# Mutating a nanobody against a bacterial transposase protein

The target was a bacterial transposase IS204/IS1001/IS1096/IS1165 zinc-finger domain-containing protein, possibly just one domain of it.

Target sequence: MTNSQEIFSIALGLEEPWQISSVSFDKDKSQLDIHLNFTKGYKFEAEDGNHYTAHDTVERSWQHLNFFQHHCYLHAKVPRVKQSDGKIRTQSVPWARPNSGFTLLFEAFSMLCESRVKILIQ

Starting nanobody, numbered sequentially rather than by an antibody scheme: EVQLVESGGGLVQAGESLRLSCAASGSNINIQLGGWYRQPPGKQREGVAAILPNGLALYAESVKGRFAISKANAKNTVYLQMNSLRPEDTAVYYCKVRTASGTYWGQGTQVTVSS

Folding the sequences together gives this model.
Amino acid sequence: MTNSQEIFSIALGLEEPWQISSVSFDKDKSQLDIHLNFTKGYKFEAEDGNHYTAHDTVERSWQHLNFFQHHCYLHAKVPRVKQSDGKIRTQSVPWARPNSGFTLLFEAFSMLCESRVKILIQ
Amino acid sequence: EVQLVESGGGLVQAGESLRLSCAASGSNINIQLGGWYRQPPGKQREGVAAILPNGLALYAESVKGRFAISKANAKNTVYLQMNSLRPEDTAVYYCKVRTASGTYWGQGTQVTVSS
């Protein structure tokens, strides 16, 4: 049996420590929301080369490709780690560039449709 | 700062192949998105192919099955293998790369396919 979480996990290419915690459709808003979390106690590799568990998390969201007529968003509690210099830094996620509000797949698809999208919007 | 140099363009007959290269120069380059665009004569620039960090490739419908995008991370280079070329593939081909520091374009390389 394949459930919706398994299908979306495969489609997103998720690997440890990341997994889907919930998937919800809002038919009235034509919106698909996919919530992700990480394995409890996972040690993240920081900039200093050392591995740390999460100090805390910050919530982030990214626009992903539409699923048919539904706008799709990813949501995650992104770990922040306290490094040896005492500073707390937000860790990267595999599906998005730093400081982007869009997934890498969204950005790649937009690159392919850039001229067509500009024509339609204008 | 990152500079992109495209190469591999030229004049070929229909049905032949070409391989385009897009070499990024600079230090500590980490290509997060690579892509190729083309501008046919008298037409607007259009996307051709894109490649993600994990190697997943996306293609425009008009080139799917004939073109293959790839990358060599150790060489900071993105490639476009163009097989079974058709006259309608004639265009200036541009490389576009996104890194953590920004978005960069190549100067373009001409591909001309004669019948």
């Amino acid at each position: 049996m394949t459930n919706s979480q398994e299908i979306f996990s495969i489609a997103l290419g998720l690997e440890e420590p990341w997994q889907i915690s919930s998937v919800s459709f809002d038919k009235d808003k034509s919106q698909l929301d996919i919530h992700l979390n990480f394995t409890k106690g996972y040690k993240f590799e920081a900039e200093d080369g050392n591995h740390y568990t999460a100090h805390d998390t910050v919530e982030r969201s990214w626009q992903h490709l539409n699923f048919f007529q539904h706008h799709c968003y990813l949501h995650a509690k992104v770990p922040r780690v306290k490094q040896s210099d005492g500073k707390i830094r937000t860790q990267s996620v595999p599906w998005a560039r730093p400081n982007s509000g869009f997934t890498l797949l969204f950005e790649a698809f937009s690159m392919l449709c850039e001229s067509r999208v500009k024509i339609l919007i204008q | 700062e990152v500079q992109l140099v495209e190469s591999g363009g030229g004049l070929v007959q229909a049905g032949e192949s070409l391989r385009l290269s897009c070499a990024a120069s600079g230090s500590n380059i980490n290509i997060q998105l690579g892509g190729w665009y083309r501008q046919p004569p008298g037409k607007q620039r259009e996307g051709v192919a894109a490649i993600l960090p994990n190697g997943l490739a996306l293609y425009a419908e008009s080139v799917k099955g004939r073109f293959a995008i790839s990358k060599a991370n150790a060489k900071n280079t993105v490639y476009l293998q163009m097989n079974s070329l058709r006259p309608e593939d004639t265009a200036v081909y541009y490389c576009k790369v996104r890194t953590a520091s920004g978005t960069y374009w190549g100067q373009g390389t001409q591909v001309t396919v004669s019948s």

All structures and outcomes below are computed predictions, and none was measured in the laboratory.

## 1. T103N

The CDR3 mutation T103N ranked worse than the starting design, which remained the baseline. The threonine had made no consistent contact with the target, and the mutant could not be placed confidently, so the contacts offered no explanation.

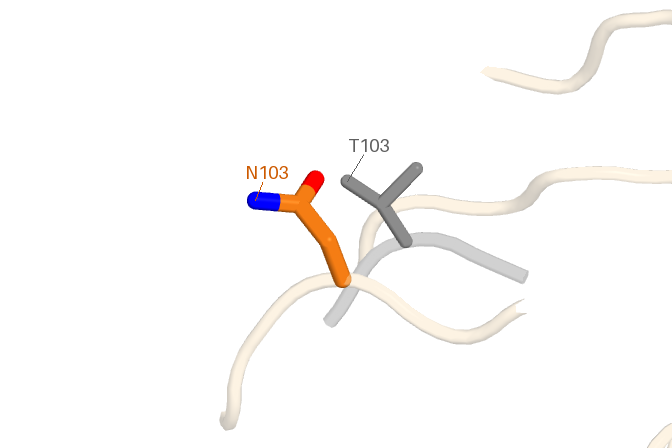
T103N, with no target residue near enough to draw; close-ups show old side chains in gray, new ones in orange and target residues in blue. Throughout, dashed lines are the polar contacts of just the one model drawn; the text counts only contacts that most of the models share.

## 2. L52Y/L58A

This CDR2 double mutant ranked far worse and was dropped. L52 had rested on the target's helical residues L104, L105 and A108, and L58 on A108, F109 and L112. No reliable pose emerged. Tyrosine may have crowded this hydrophobic surface, or alanine left it uncovered, but the two effects could not be separated.

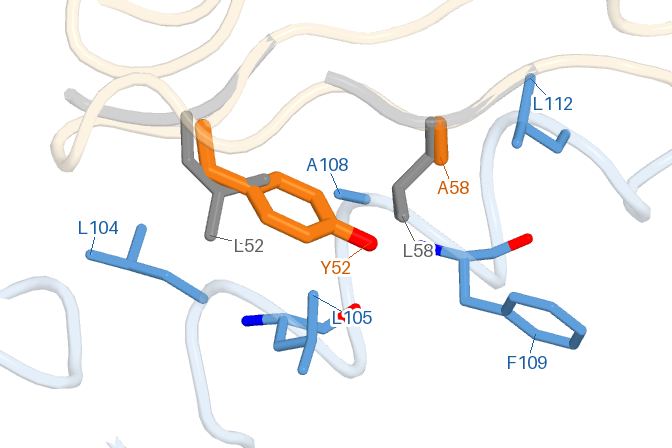
L52Y/L58A overlaid on the earlier pose, with target L104, L105, A108, F109 and L112.

## 3. G34D

G34D, in CDR1, also ranked worse and was discarded. The glycine had only grazed target M111, and the mutant's pose was uncertain. A charged side chain may have disturbed the nanobody's local structure.

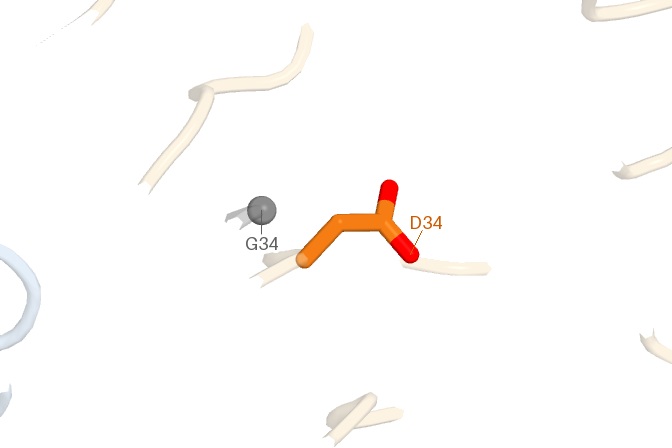
G34D, with no target residue close enough to be shown.

## 4. G35L

With G35L in CDR1, the nanobody was predicted to bind more tightly, and this became the baseline. Glycine had scarcely reached target M111, whereas leucine packed against both M111 and L112, probably filling a gap between nonpolar surfaces.

The pose shifted too. Binder E46 met target V117, the G47 backbone hydrogen-bonded to target S115, and binder L56 reached target L105. In exchange, binder L33 and Y37 stopped packing against M111, and binder A50 left target A108.

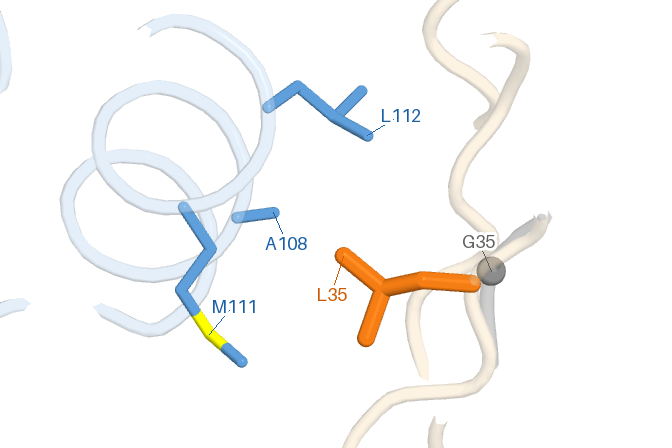
G35L beside target A108, M111 and L112.

## 5. Q32N

Q32N left the ranking about unchanged and was not kept. The shorter amide in CDR1 still lay against R97 in a target loop. Elsewhere, binder K64 lost a hydrogen bond to the backbone of target I121, at little apparent cost.

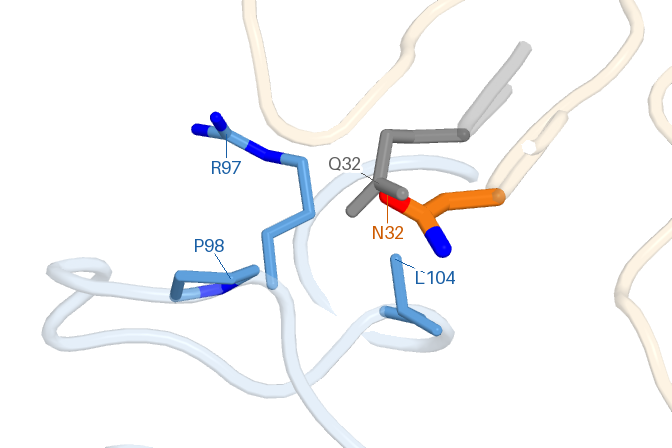
Q32N with target R97, P98 and L104.

## 6. Y59L/R98G

Y59L/R98G ranked better and was carried forward alongside G35L. In CDR2, leucine did what tyrosine had done, keeping a backbone hydrogen bond with L120 in the target's strand and packing against target Q122.

In CDR3, R98 had formed a salt bridge with target E107 and touched M111, but it had also placed its positive charge beside target R97. Glycine gave up the bridge, removed the like-charge pairing and only brushed R97. The binder's T99 backbone gained a hydrogen bond to R97, L33 moved from target A108 back to M111, and L58 gained contact with target L112, while binder K64 and K96 lost contacts. Relief of repulsion was plausible, although neither mutation was tested alone.

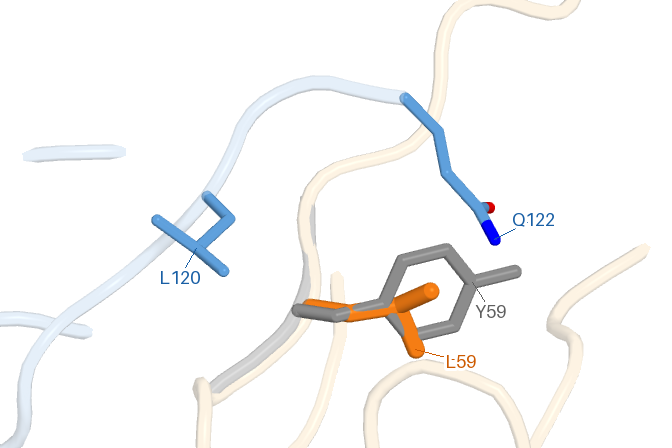
The Y59L mutation of the pair, with target L120 and Q122.

## 7. L35Y

L35Y was predicted to bind much more weakly, so leucine stayed. Tyrosine touched target M111 but no longer L112, and the pose moved. Binder Y37 lost its hydrogen bond to the M111 backbone, L33 left M111, and E46 left target V117. The space that glycine had left empty seemed too small for a rigid aromatic ring.

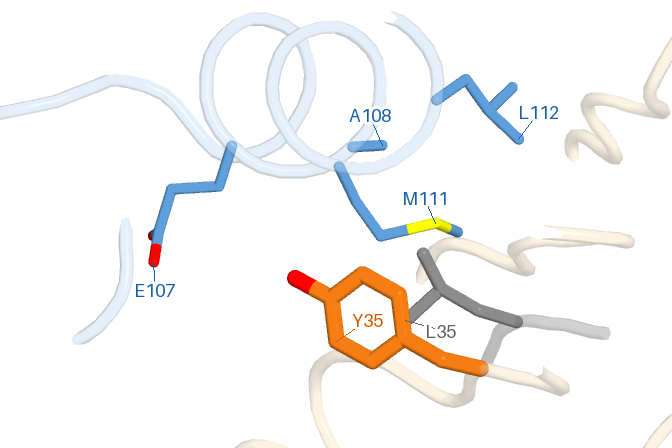
L35Y among target E107, A108, M111 and L112.

## 8. T99W

T99W, in CDR3, made no appreciable difference to the ranking and was set aside. Tryptophan hardly touched target R97, and the backbone hydrogen bond from position 99 disappeared. The backbones of binder A100 and G102 bonded to R97 instead, perhaps compensating, while A100 left target P98.

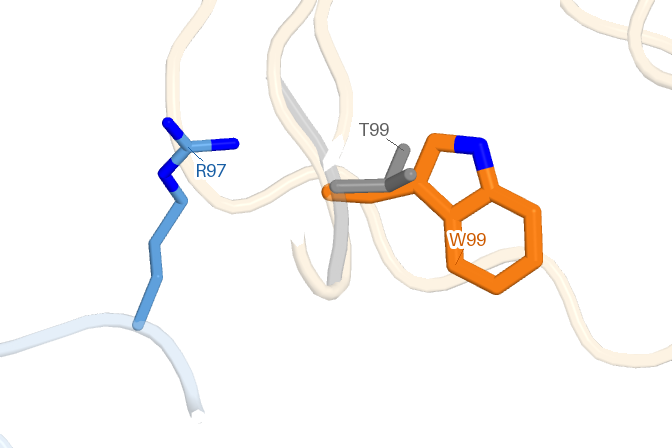
T99W next to target R97.

## 9. L33Y

The CDR1 mutant L33Y ranked far worse and was rejected. Tyrosine kept leucine's contacts with target L104 and M111 and added R97, while binder Y37 reached target L112. However, binder T99 lost its hydrogen bond to R97, and L58 lost target I119. The larger ring may have displaced its neighbours, so touching more of the target did not mean fitting better.

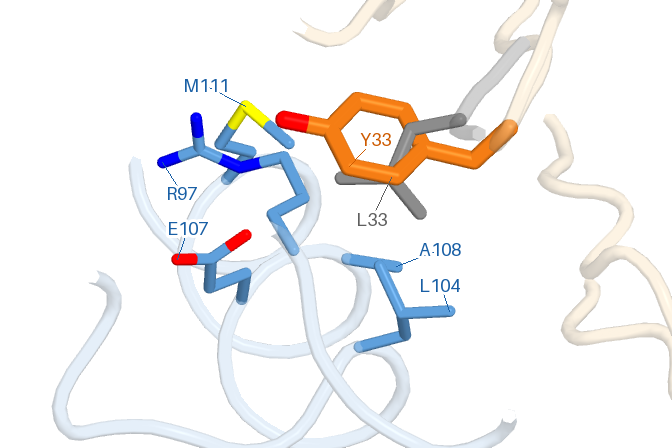
L33Y with target R97, L104, E107, A108 and M111.

## 10. L59H/T103R

Predicted binding was much weaker for L59H/T103R, and the baseline stood. Histidine had no lasting target contact, forfeiting the backbone bond to L120 and the packing on Q122. Where threonine had just skimmed target M111, arginine pressed against M111 and R97, bringing positive charges together. Binder L33, E46 and L56 also lost packing. Either the loosened strand pairing or the repulsion could have been responsible.

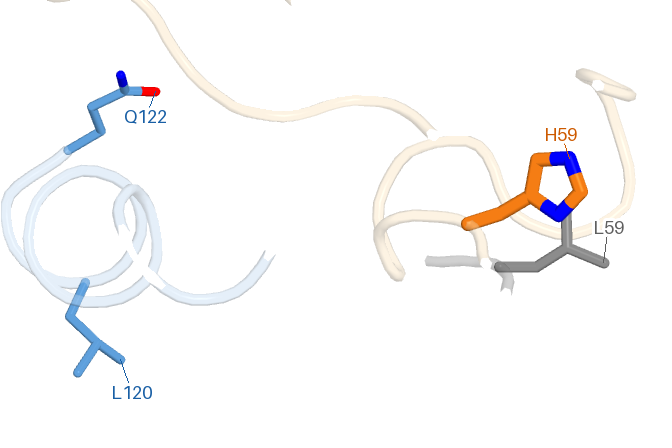
The L59H mutation of the pair, with target L120 and Q122.

## 11. A50V/G98R

A50V/G98R ranked worse, and neither mutation was retained. In CDR2, valine added target A108 to alanine's contact with L112. The restored arginine recovered its salt bridge with target E107, along with its closeness to R97. Binder L33 moved from target M111 to E107 and A108, and K96 regained M111, but L35 lost target L112 and L56 lost I121. The result fitted a cost for positive charge near R97, though crowding by valine was also possible.

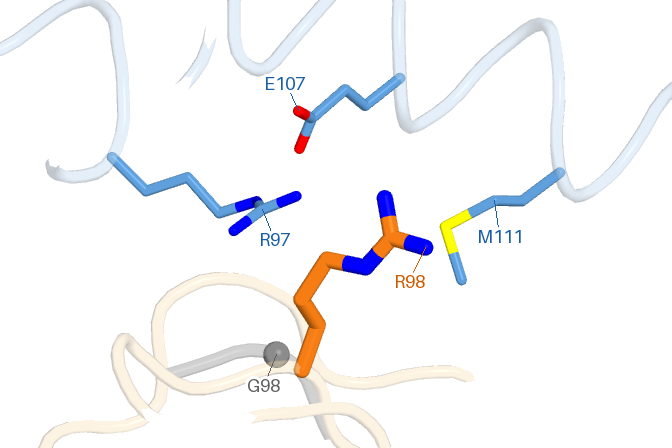
The G98R mutation of the pair, with target R97, E107 and M111.

## 12. Q32V

Q32V was predicted to bind more weakly and was not adopted. Valine kept the contact with target R97 and added L104, but binder T99 lost its backbone bond to R97. Since asparagine had been tolerated, a polar amide probably suited this spot better than a branched hydrophobic group.

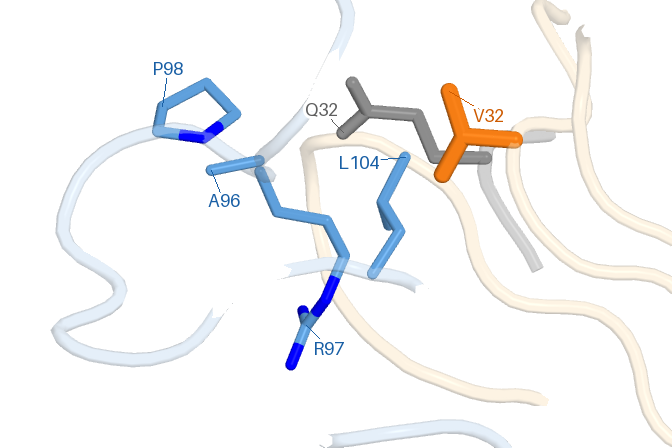
Q32V with target A96, R97, P98 and L104.

## 13. L33G

L33G ranked far below the baseline and was abandoned. It removed the side chain that had covered target L104 and M111, and no convincing pose was found. With tyrosine also faring badly, the position appeared to need a hydrophobic residue of about leucine's size.

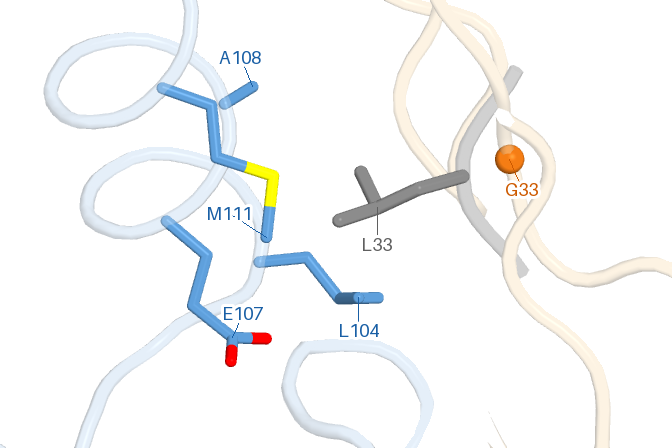
L33G overlaid on the earlier pose, with target L104, E107, A108 and M111.

## 14. A50D/L56I

The CDR2 pair A50D/L56I ranked far worse, leaving the baseline intact. A50 had lain against target L112 and L56 against I121, and the mutant had no dependable pose. Burying aspartate against leucine would be costly, but isoleucine's different branching may also have mattered.

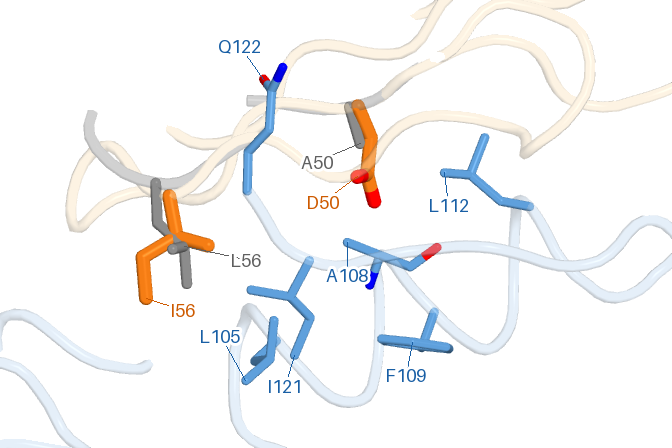
A50D/L56I overlaid on the earlier pose, with target L105, A108, F109, L112, I121 and Q122.

## 15. L52N

For L52N, predicted binding was much weaker, and leucine was kept. L52 had packed against target L104 and L105, whereas the mutant could not be positioned with confidence. Asparagine is similar in size but polar, and these leucine side chains presumably offered nothing to replace its hydrogen bonds with water.

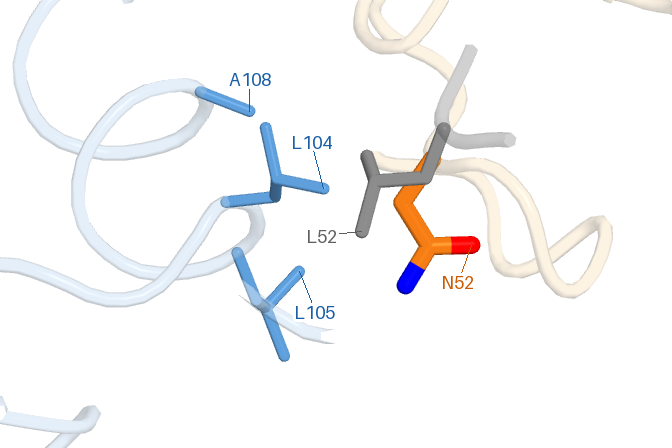
L52N beside target L104, L105 and A108.

## 16. T103N

On the current baseline, T103N ranked better and was kept. Threonine had only grazed target M111, while asparagine hydrogen-bonded to target R97, a suitable role for a neutral amide beside arginine. The same mutation had ranked worse in the starting design. The shifted pose or the removal of binder R98 may have opened access to R97, so a mutation's value depended on its background.

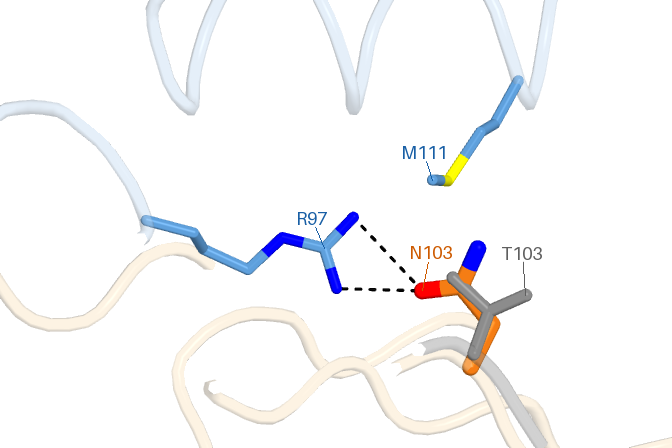
T103N with target R97 and M111.

## The best design

The best design carried G35L/Y59L/R98G/T103N. It ranked far better than the starting design, and its interface was predicted with confidence.

Final sequence: EVQLVESGGGLVQAGESLRLSCAASGSNINIQLGLWYRQPPGKQREGVAAILPNGLALLAESVKGRFAISKANAKNTVYLQMNSLRPEDTAVYYCKVGTASGNYWGQGTQVTVSS

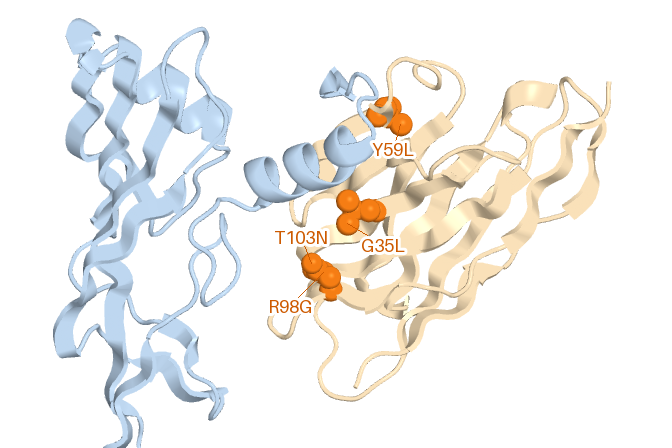
The whole final complex, with the target in pale blue, the binder in pale orange and side chains that differ from the start as orange spheres.

## What the predictions favored

The core of the modelled interface was the target's hydrophobic helical surface at L104, L105, A108, F109, M111 and L112. The predictions favored covering it with leucines at binder positions 33, 35 and 52, supported by L56, L58 and the small A50. Tyrosine at 33 or 35, glycine at 33 and asparagine at 52 were strongly disfavored, and both mutants with a new aspartate ranked lower. Evidence for positions 50, 56 and 58 came only from paired mutations.

Beside the helix, binder A57, L59 and E61 paired through their backbones with target Q122, L120 and K118. Both tyrosine and leucine at 59 preserved the bond to L120. Framework residues Y37, E46 and G47, which met target M111, V117 and S115, extended the interface.

Around target R97, the predictions favored neutral partners: an amide at binder position 32, backbone hydrogen bonds from CDR3, and asparagine at 103 once the other mutations were in place. They suggested avoiding arginine at 98 or 103, even when it offered a salt bridge to target E107, although those changes were never tested singly.